The target was a 4-vinyl reductase 4VR domain-containing protein from unclassified Candidatus Bathyarchaeota.

Target sequence (possibly a single domain): MGYVMVEDKLFTKPSSFAHEESRLVMSIATFTDFKKVLEKVFDTGATVILYEAGVGCGRLAYRRIAGHISGKEEILEAFMNLKSEENWGKMTFKLNLEYGKGYVIVKDSFESRFYGFSSTPTCHYIRGYLTGFLSEFFGRKVEVKEIRCVSMGHKNCIFEVE

Starting minibinder: NDLDEKIEFLQKKLERLIKVEAKLEKKLAAARSSGGASEGYISFLEKAIEQTRTDIKSARAMIARLKAERAEEEAQ

The two are predicted to dock like this:
């Protein structure tokens, strides 16, 4: 009775959900360039900017999905499938839904793939996004830490949720 | 070699981070004394300083780990 495993399944998007959102296509390289310029201008302040922008975006993303889907596991599946379609990475949720704790595993994270070697985790925007999304999902502020990152030499990016 | 390059890269990053922390501390002190700086800007500076301190600790830890790994390889 501990953790709910949510993994890739065949995804059937509701057509109304897909049509409510116009989309911009941006290469991973362009996002990485944008992030590197932020770091050049703001140094470590870029991390704060990316994280907090992620929090705001993730909160709004939850509200858009929850406006069309009422089941908790179905909301996580929809989020996971949407981010895979958007090439953010393949997400796996290992969450205890009762306590709002656990892990999110992201394979092929767009934010770390081309970043380069770092002594610290680099998926600041995704970390914020998960924080905003999961805080809405659980109805309380959660803390999300990236505890493993591809930029540090790990196989996948892993985010701890508390 | 690869370990030497990573260590040198991180040592340069550590030097930069120490300068960044000093720069941010100066900006924070000026913002607090000016009376015109927004609460949001002060909060941003405080968070950036905390992040910088965390990054300094992480860089030092990684340098130490890579130096130990290099010493182990040289002993083979």
């Amino acid at each position: 009775m501990g953790y709910v495993m949510v993994e890739d399944k065949l995804f059937t998007k509701p057509s109304s959900f897909a049509h409510e959102e116009s989309r911009l296509v941006m290469s991973i390289a362009t996002f990485t360039d944008f992030k590197k310029v932020l770091e050049k201008v703001f140094d470590t302040g870029a991390t704060v900017i990316l994280y907090e922008a992620g929090v705001g975006c993730g909160r709004l993303a939850y509200r858009r999905i929850a406006g069309h889907i009422s089941g908790k596991e179905e909301i996580l599946e929809a989020f996971m499938n949407l981010k895979s379609e958007e090439n953010w990475g393949k997400m796996t949720f290992k969450l205890n839904l009762e306590y709002g704790k656990g892990y999110v595993i992201v394979k092929d994270s767009f934010e770390s793939r081309f970043y380069g070697f770092s002594s610290t985790p680099t998926c600041h925007y995704i970390r914020g996004y998960l924080t905003g999304f999961l805080s809405e999902f659980f109805g309380r502020k959660v803390e999300v830490k990236e505890i493993r990152c591809v930029s540090m030499g790990h196989k996948n990016c892993i985010f701890e949720v508390e | 070699n690869d370990l030497d390059e990573k260590i040198e890269f991180l040592q340069k990053k550590l030097e930069r981070l120490i300068k960044v922390e000093a720069k941010l501390e100066k900006k924070l002190a000026a913002a607090r004394s000016s009376g015109g700086a927004s609460e949001g800007y002060i909060s941003f500076l405080e968070k950036a300083i905390e992040q910088t301190r965390t990054d300094i600790k992480s860089a030092r830890a990684m340098i130490a780990r890579l130096k130990a790994e290099r010493a182990e390889e040289e002993a083979q």

All structures and binding outcomes here were predicted, not measured.

Round 1 changed R to Q at position 16, in the binder's first helix, where the arginine formed a salt bridge with target D43. The variant ranked better and became the working design. Q16 made no lasting contact with the target, so the contacts did not explain the gain, though the bridge appeared dispensable.

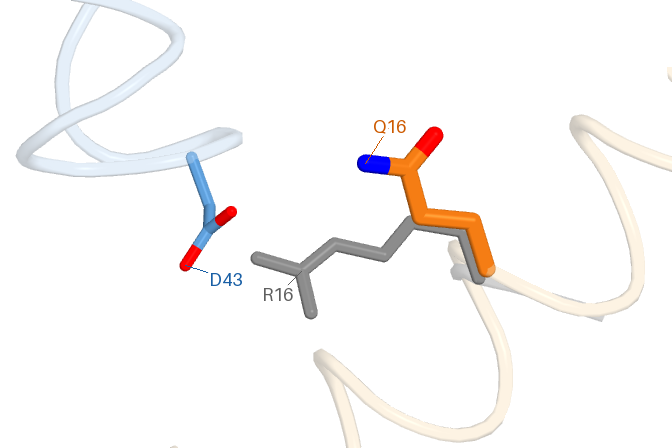
R to Q at position 16, with the old side chain gray, the new one orange and target D43 blue. These views use one predicted model apiece and draw its polar contacts as dashes; a bond that most other predictions lack is treated as absent in the text.

Round 2 changed V to R at position 20, one turn along, where the valine rested against target D43. This was predicted to impair binding severely, and the binder could no longer be placed reliably. Arginine might seem a natural partner for aspartate, but it was probably too bulky for this spot.

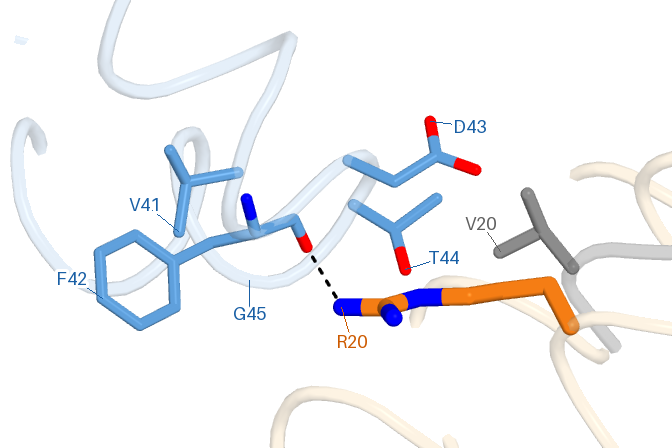
V to R at position 20, beside target residues V41 through G45.

Round 3 combined K to Y at position 6, F to I at 9, T to K at 52 and S to Q at 58. K6 and F9 lay against target F117. On the second helix, T52 hydrogen-bonded to target T44, and S58 grazed target S119 and T120. The calculation strongly disfavored the set and gave no trustworthy binding geometry. Losing the threonine's hydrogen bond may have mattered, but no mutation was isolated.

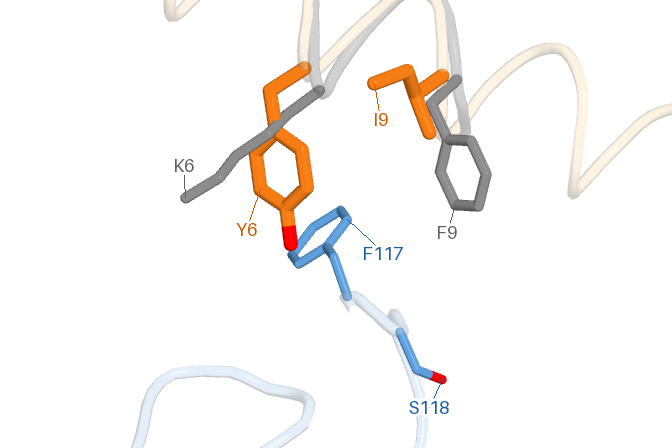
K to Y at position 6 and F to I at 9, overlaid on the earlier pose near target F117 and S118.

Round 4 changed F to L at position 9, whose ring met F117 in a target loop. The variant was expected to be a weaker binder. L9 still reached F117, but binder K6 and L10 lost it, and binder F44 traded target V48 for F42. The larger aromatic side chain may have helped seat the whole binder.

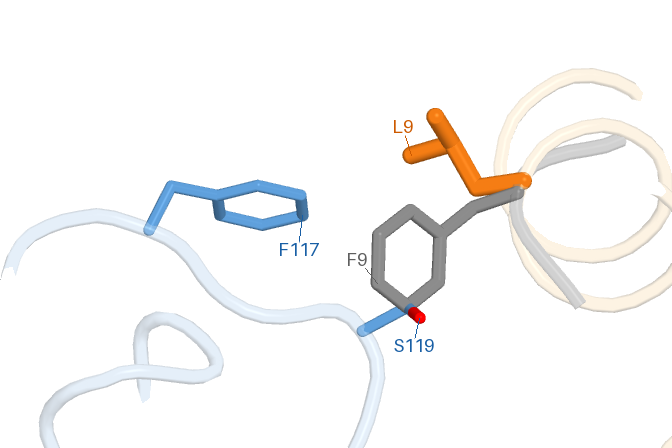
F to L at position 9 near target F117 and S119, with the old binder overlaid on the new pose.

Round 5 changed F to Y at position 44, a second-helix residue lying across G45, V48 and I49 of a target helix. It ranked worse. Tyrosine kept those contacts, although binder Q51 no longer packed against target T44. The hydroxyl probably had little to offer this nonpolar patch.

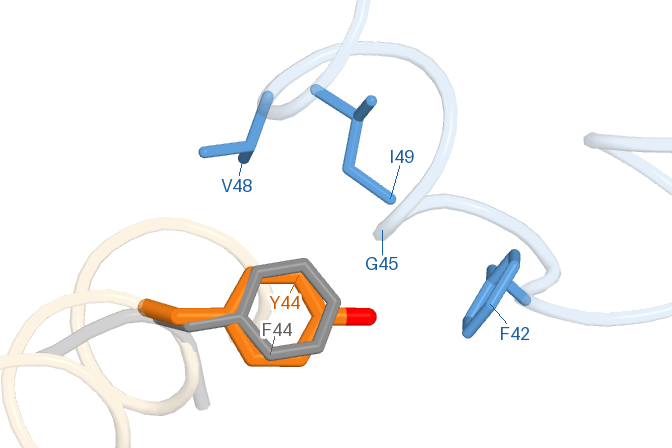
F to Y at position 44, with target F42, G45, V48 and I49.

Round 6 changed Q to N at position 51, where glutamine leaned on target T44 and T47. The variant was predicted to bind far more weakly, and its placement became uncertain. Asparagine offered the same amide on a chain one carbon shorter, which suggested that reach mattered here.

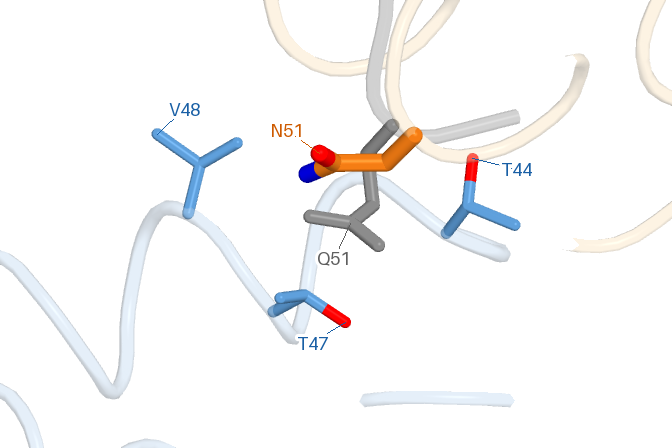
Q to N at position 51, with target T44, T47 and V48.

Round 7 brought together F to Y at position 9, L to F at 17, K to G at 23 and S to N at 58. F9 contacted target F117, K23 formed a salt bridge with target D43, L17 brushed target T44, and S58 skimmed target S119 and T120. The calculation disfavored the combination. Y9 and F17 kept their predecessors' contacts, N58 also grazed target P121, and G23 lost the bridge. That loss, or glycine's tendency to loosen a helix, could have contributed.

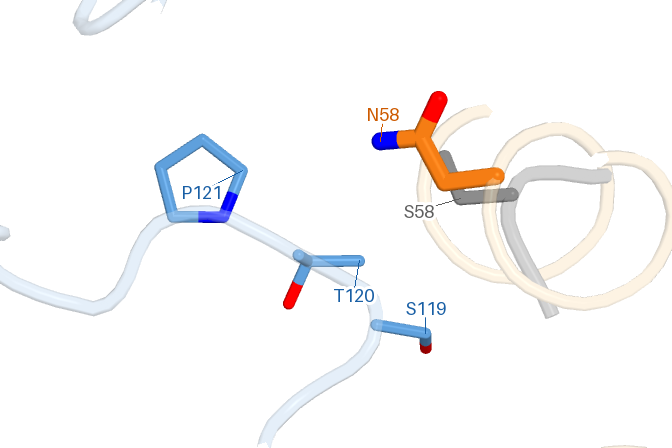
S to N at position 58, with target S119, T120 and P121.

Round 8 changed K to N at position 6, L to D at 10, L to M at 24 and A to V at 48. K6 and L10 sat against target F117, with L10 also reaching target S119. L24 lightly touched target T44, to which A48 made a backbone hydrogen bond. The variant ranked far worse, and no dependable complex emerged. A charge in place of the packed leucine and crowding at position 48 were both plausible causes.

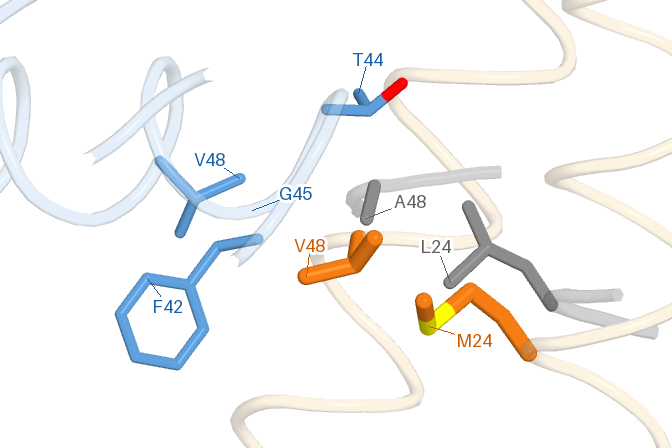
A to V at position 48 and L to M at 24, with target F42, T44, G45 and V48.

Round 9 combined L to Y at position 3, Q to K at 16, T to I at 54 and S to G at 58. Of the old residues, only S58 had even a faint steady contact, with target S119 and T120. The set was predicted to improve binding, and all four mutations entered the working design. K16 formed a salt bridge with target D43, I54 brushed target T120, G58 kept the serine's light contacts, and Y3 did not engage. Lysine may have suited the bridge better than the original arginine, but the credit could not be assigned to any one mutation.

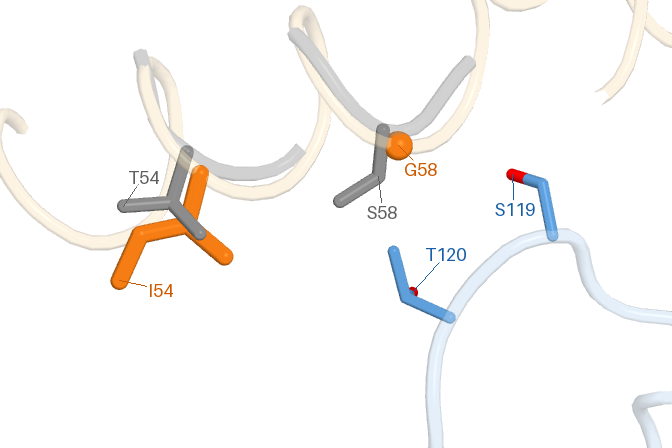
S to G at position 58 and T to I at 54, with target S119 and T120.

Round 10 changed G to H at position 58, which only just met the target loop at S119 and T120. The result was expected to be a weaker binder. Histidine packed against target T120, so closer contact did not mean a better design. Fitting a bulky polar ring beside the loop may have cost more than it returned.

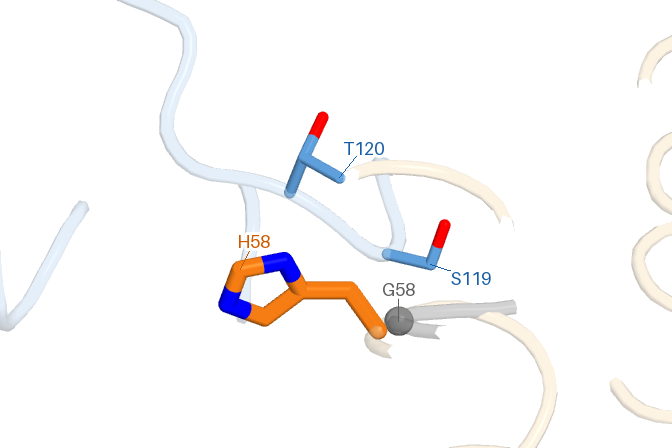
G to H at position 58, beside target S119 and T120.

Round 11 changed V to M at position 20, Q to G at 51, T to I at 52 and G to H at 58. V20 rested on target D43, Q51 on target T44 and T47, and T52 hydrogen-bonded to T44, while G58 grazed target S119 and T120. The calculation heavily disfavored this variant and could not settle on how it docked. Removing both the glutamine side chain and the threonine hydroxyl likely undermined the fit around T44, and H58 had already ranked worse alone.

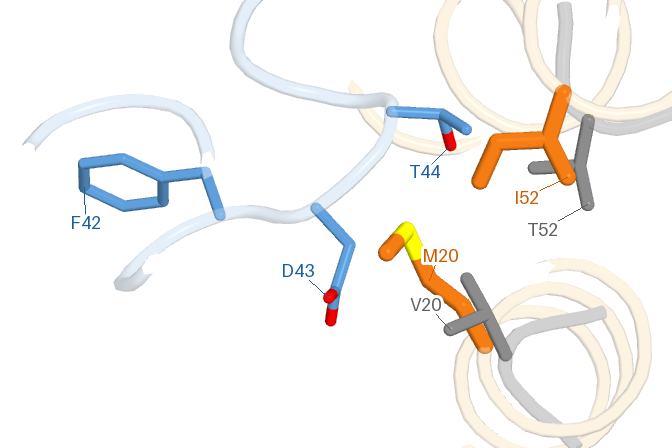
V to M at position 20 and T to I at 52, overlaid on the earlier pose near target F42, D43 and T44.

Round 12 changed L to I at position 17, where leucine made glancing contact with target T44. This was predicted to impair binding. I17 had no consistent contact, binder K16 lost its bridge to target D43, and binder T52 lost its packing against T44. Branching nearer the backbone may have shifted these neighbors.

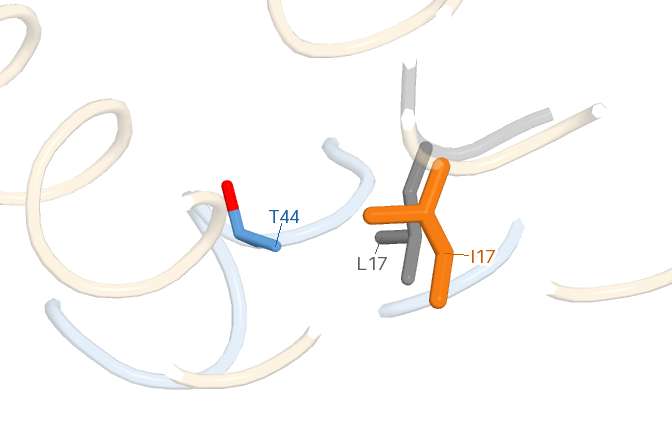
L to I at position 17, near target T44.

Round 13 changed K to L at position 6, where lysine lay along target F117. The variant ranked far worse. Leucine still met F117, while binder L10 lost target S119, a small difference that did not readily explain so large a drop.

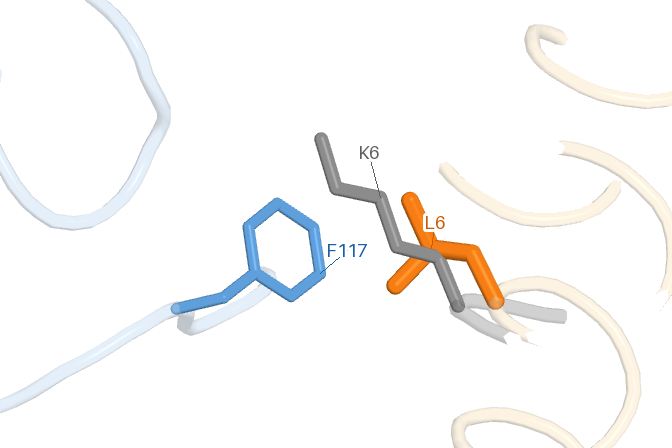
K to L at position 6, beside target F117.

Round 14 changed L to F at position 24, a first-helix residue that just reached target T44. The variant was predicted to bind more tightly and became the working design. F24 lightly touched target F42, D43, T44 and G45. The broad ring probably covered this stretch, where a loop met a helix, better than leucine had.

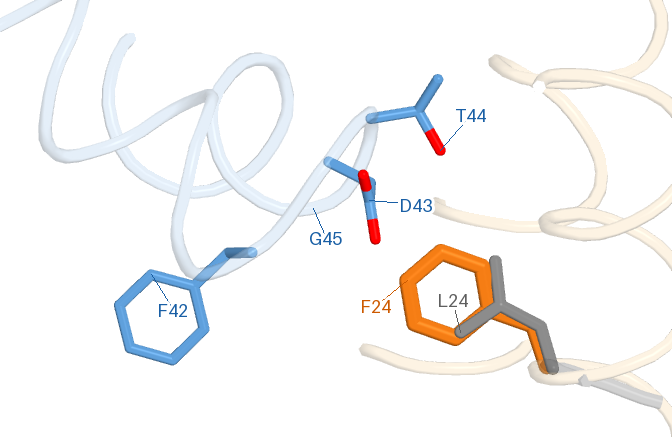
L to F at position 24, with target F42, D43, T44 and G45.

Round 15 combined L to M at position 10, K to H at 16, K to Y at 47 and A to D at 48. L10 contacted target F117 and S119, and K16 paired with target D43. K47 lay on target V48 and bridged to target E52, while the A48 backbone hydrogen-bonded to target T44. The variant was expected to be a much weaker binder, with no reliable bound arrangement. Removing two lysines and adding an aspartate plausibly worked against a site bearing acidic residues.

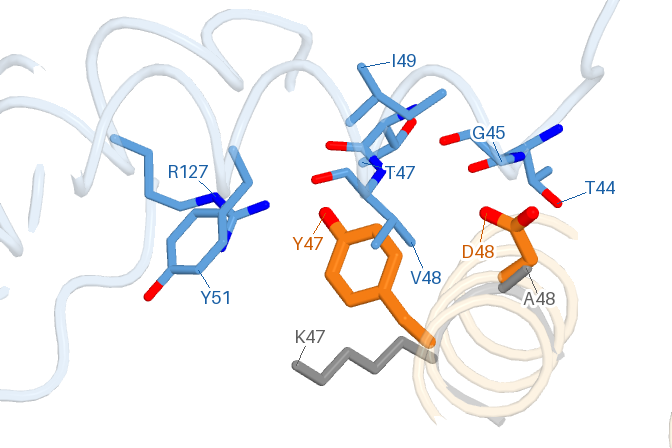
K to Y at position 47 and A to D at 48, overlaid on the earlier pose near target residues including T44, V48 and R127.

Round 16 revisited F to Y at position 44, where phenylalanine still covered target G45, V48 and I49. It ranked about level with the working design, which kept F44. Tyrosine again made the same contacts. The hydroxyl had helped in neither round, and its cost seemed to depend on the rest of the binder.

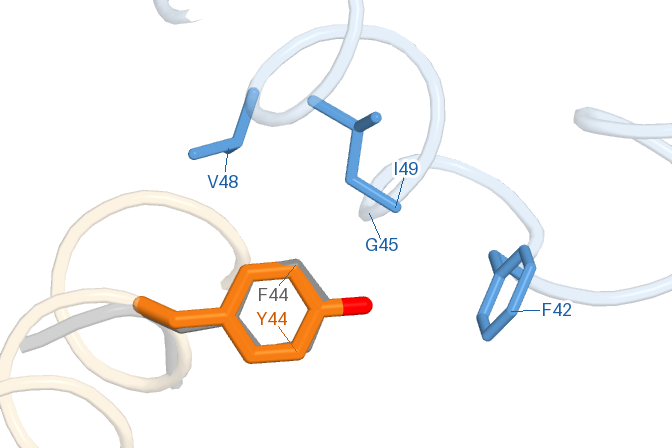
F to Y at position 44, beside target F42, G45, V48 and I49.

The best design came from round 14 and ranked far better than the start, with a confidently predicted interface. Its net mutations were L to Y at position 3, R to K at 16, L to F at 24, T to I at 54 and S to G at 58.

Final sequence: NDYDEKIEFLQKKLEKLIKVEAKFEKKLAAARSSGGASEGYISFLEKAIEQTRIDIKGARAMIARLKAERAEEEAQ

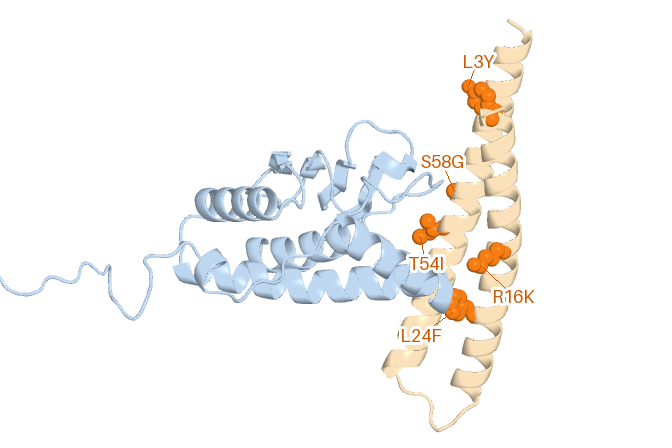
The final complex, with the target pale blue, the binder pale orange and side chains that differ from the start as orange spheres.

Overall, the predictions favored a binder that held two neighboring regions of the target. At the loop carrying target F117 and S119, they favored lysine at binder position 6 and phenylalanine at 9, with nonpolar packing from L10 and M62. Around target D43 and the following helix, they favored compact V20, aromatic F24 and F44, and the full reach of Q51. Small A48 and hydroxyl-bearing T52 supplied hydrogen bonds to target T44, while binder K16 and K23 paired with target D43, and binder K47 with target E52. Positions 10, 23, 47, 48 and 52 were changed only in groups, and 62 never, so their preferences were less certain.

The changes to avoid, by these predictions, were arginine at 20, a shorter amide at 51, leucine at 6 or 9, isoleucine at 17 and histidine at 58, while tyrosine at 44 was neutral at best.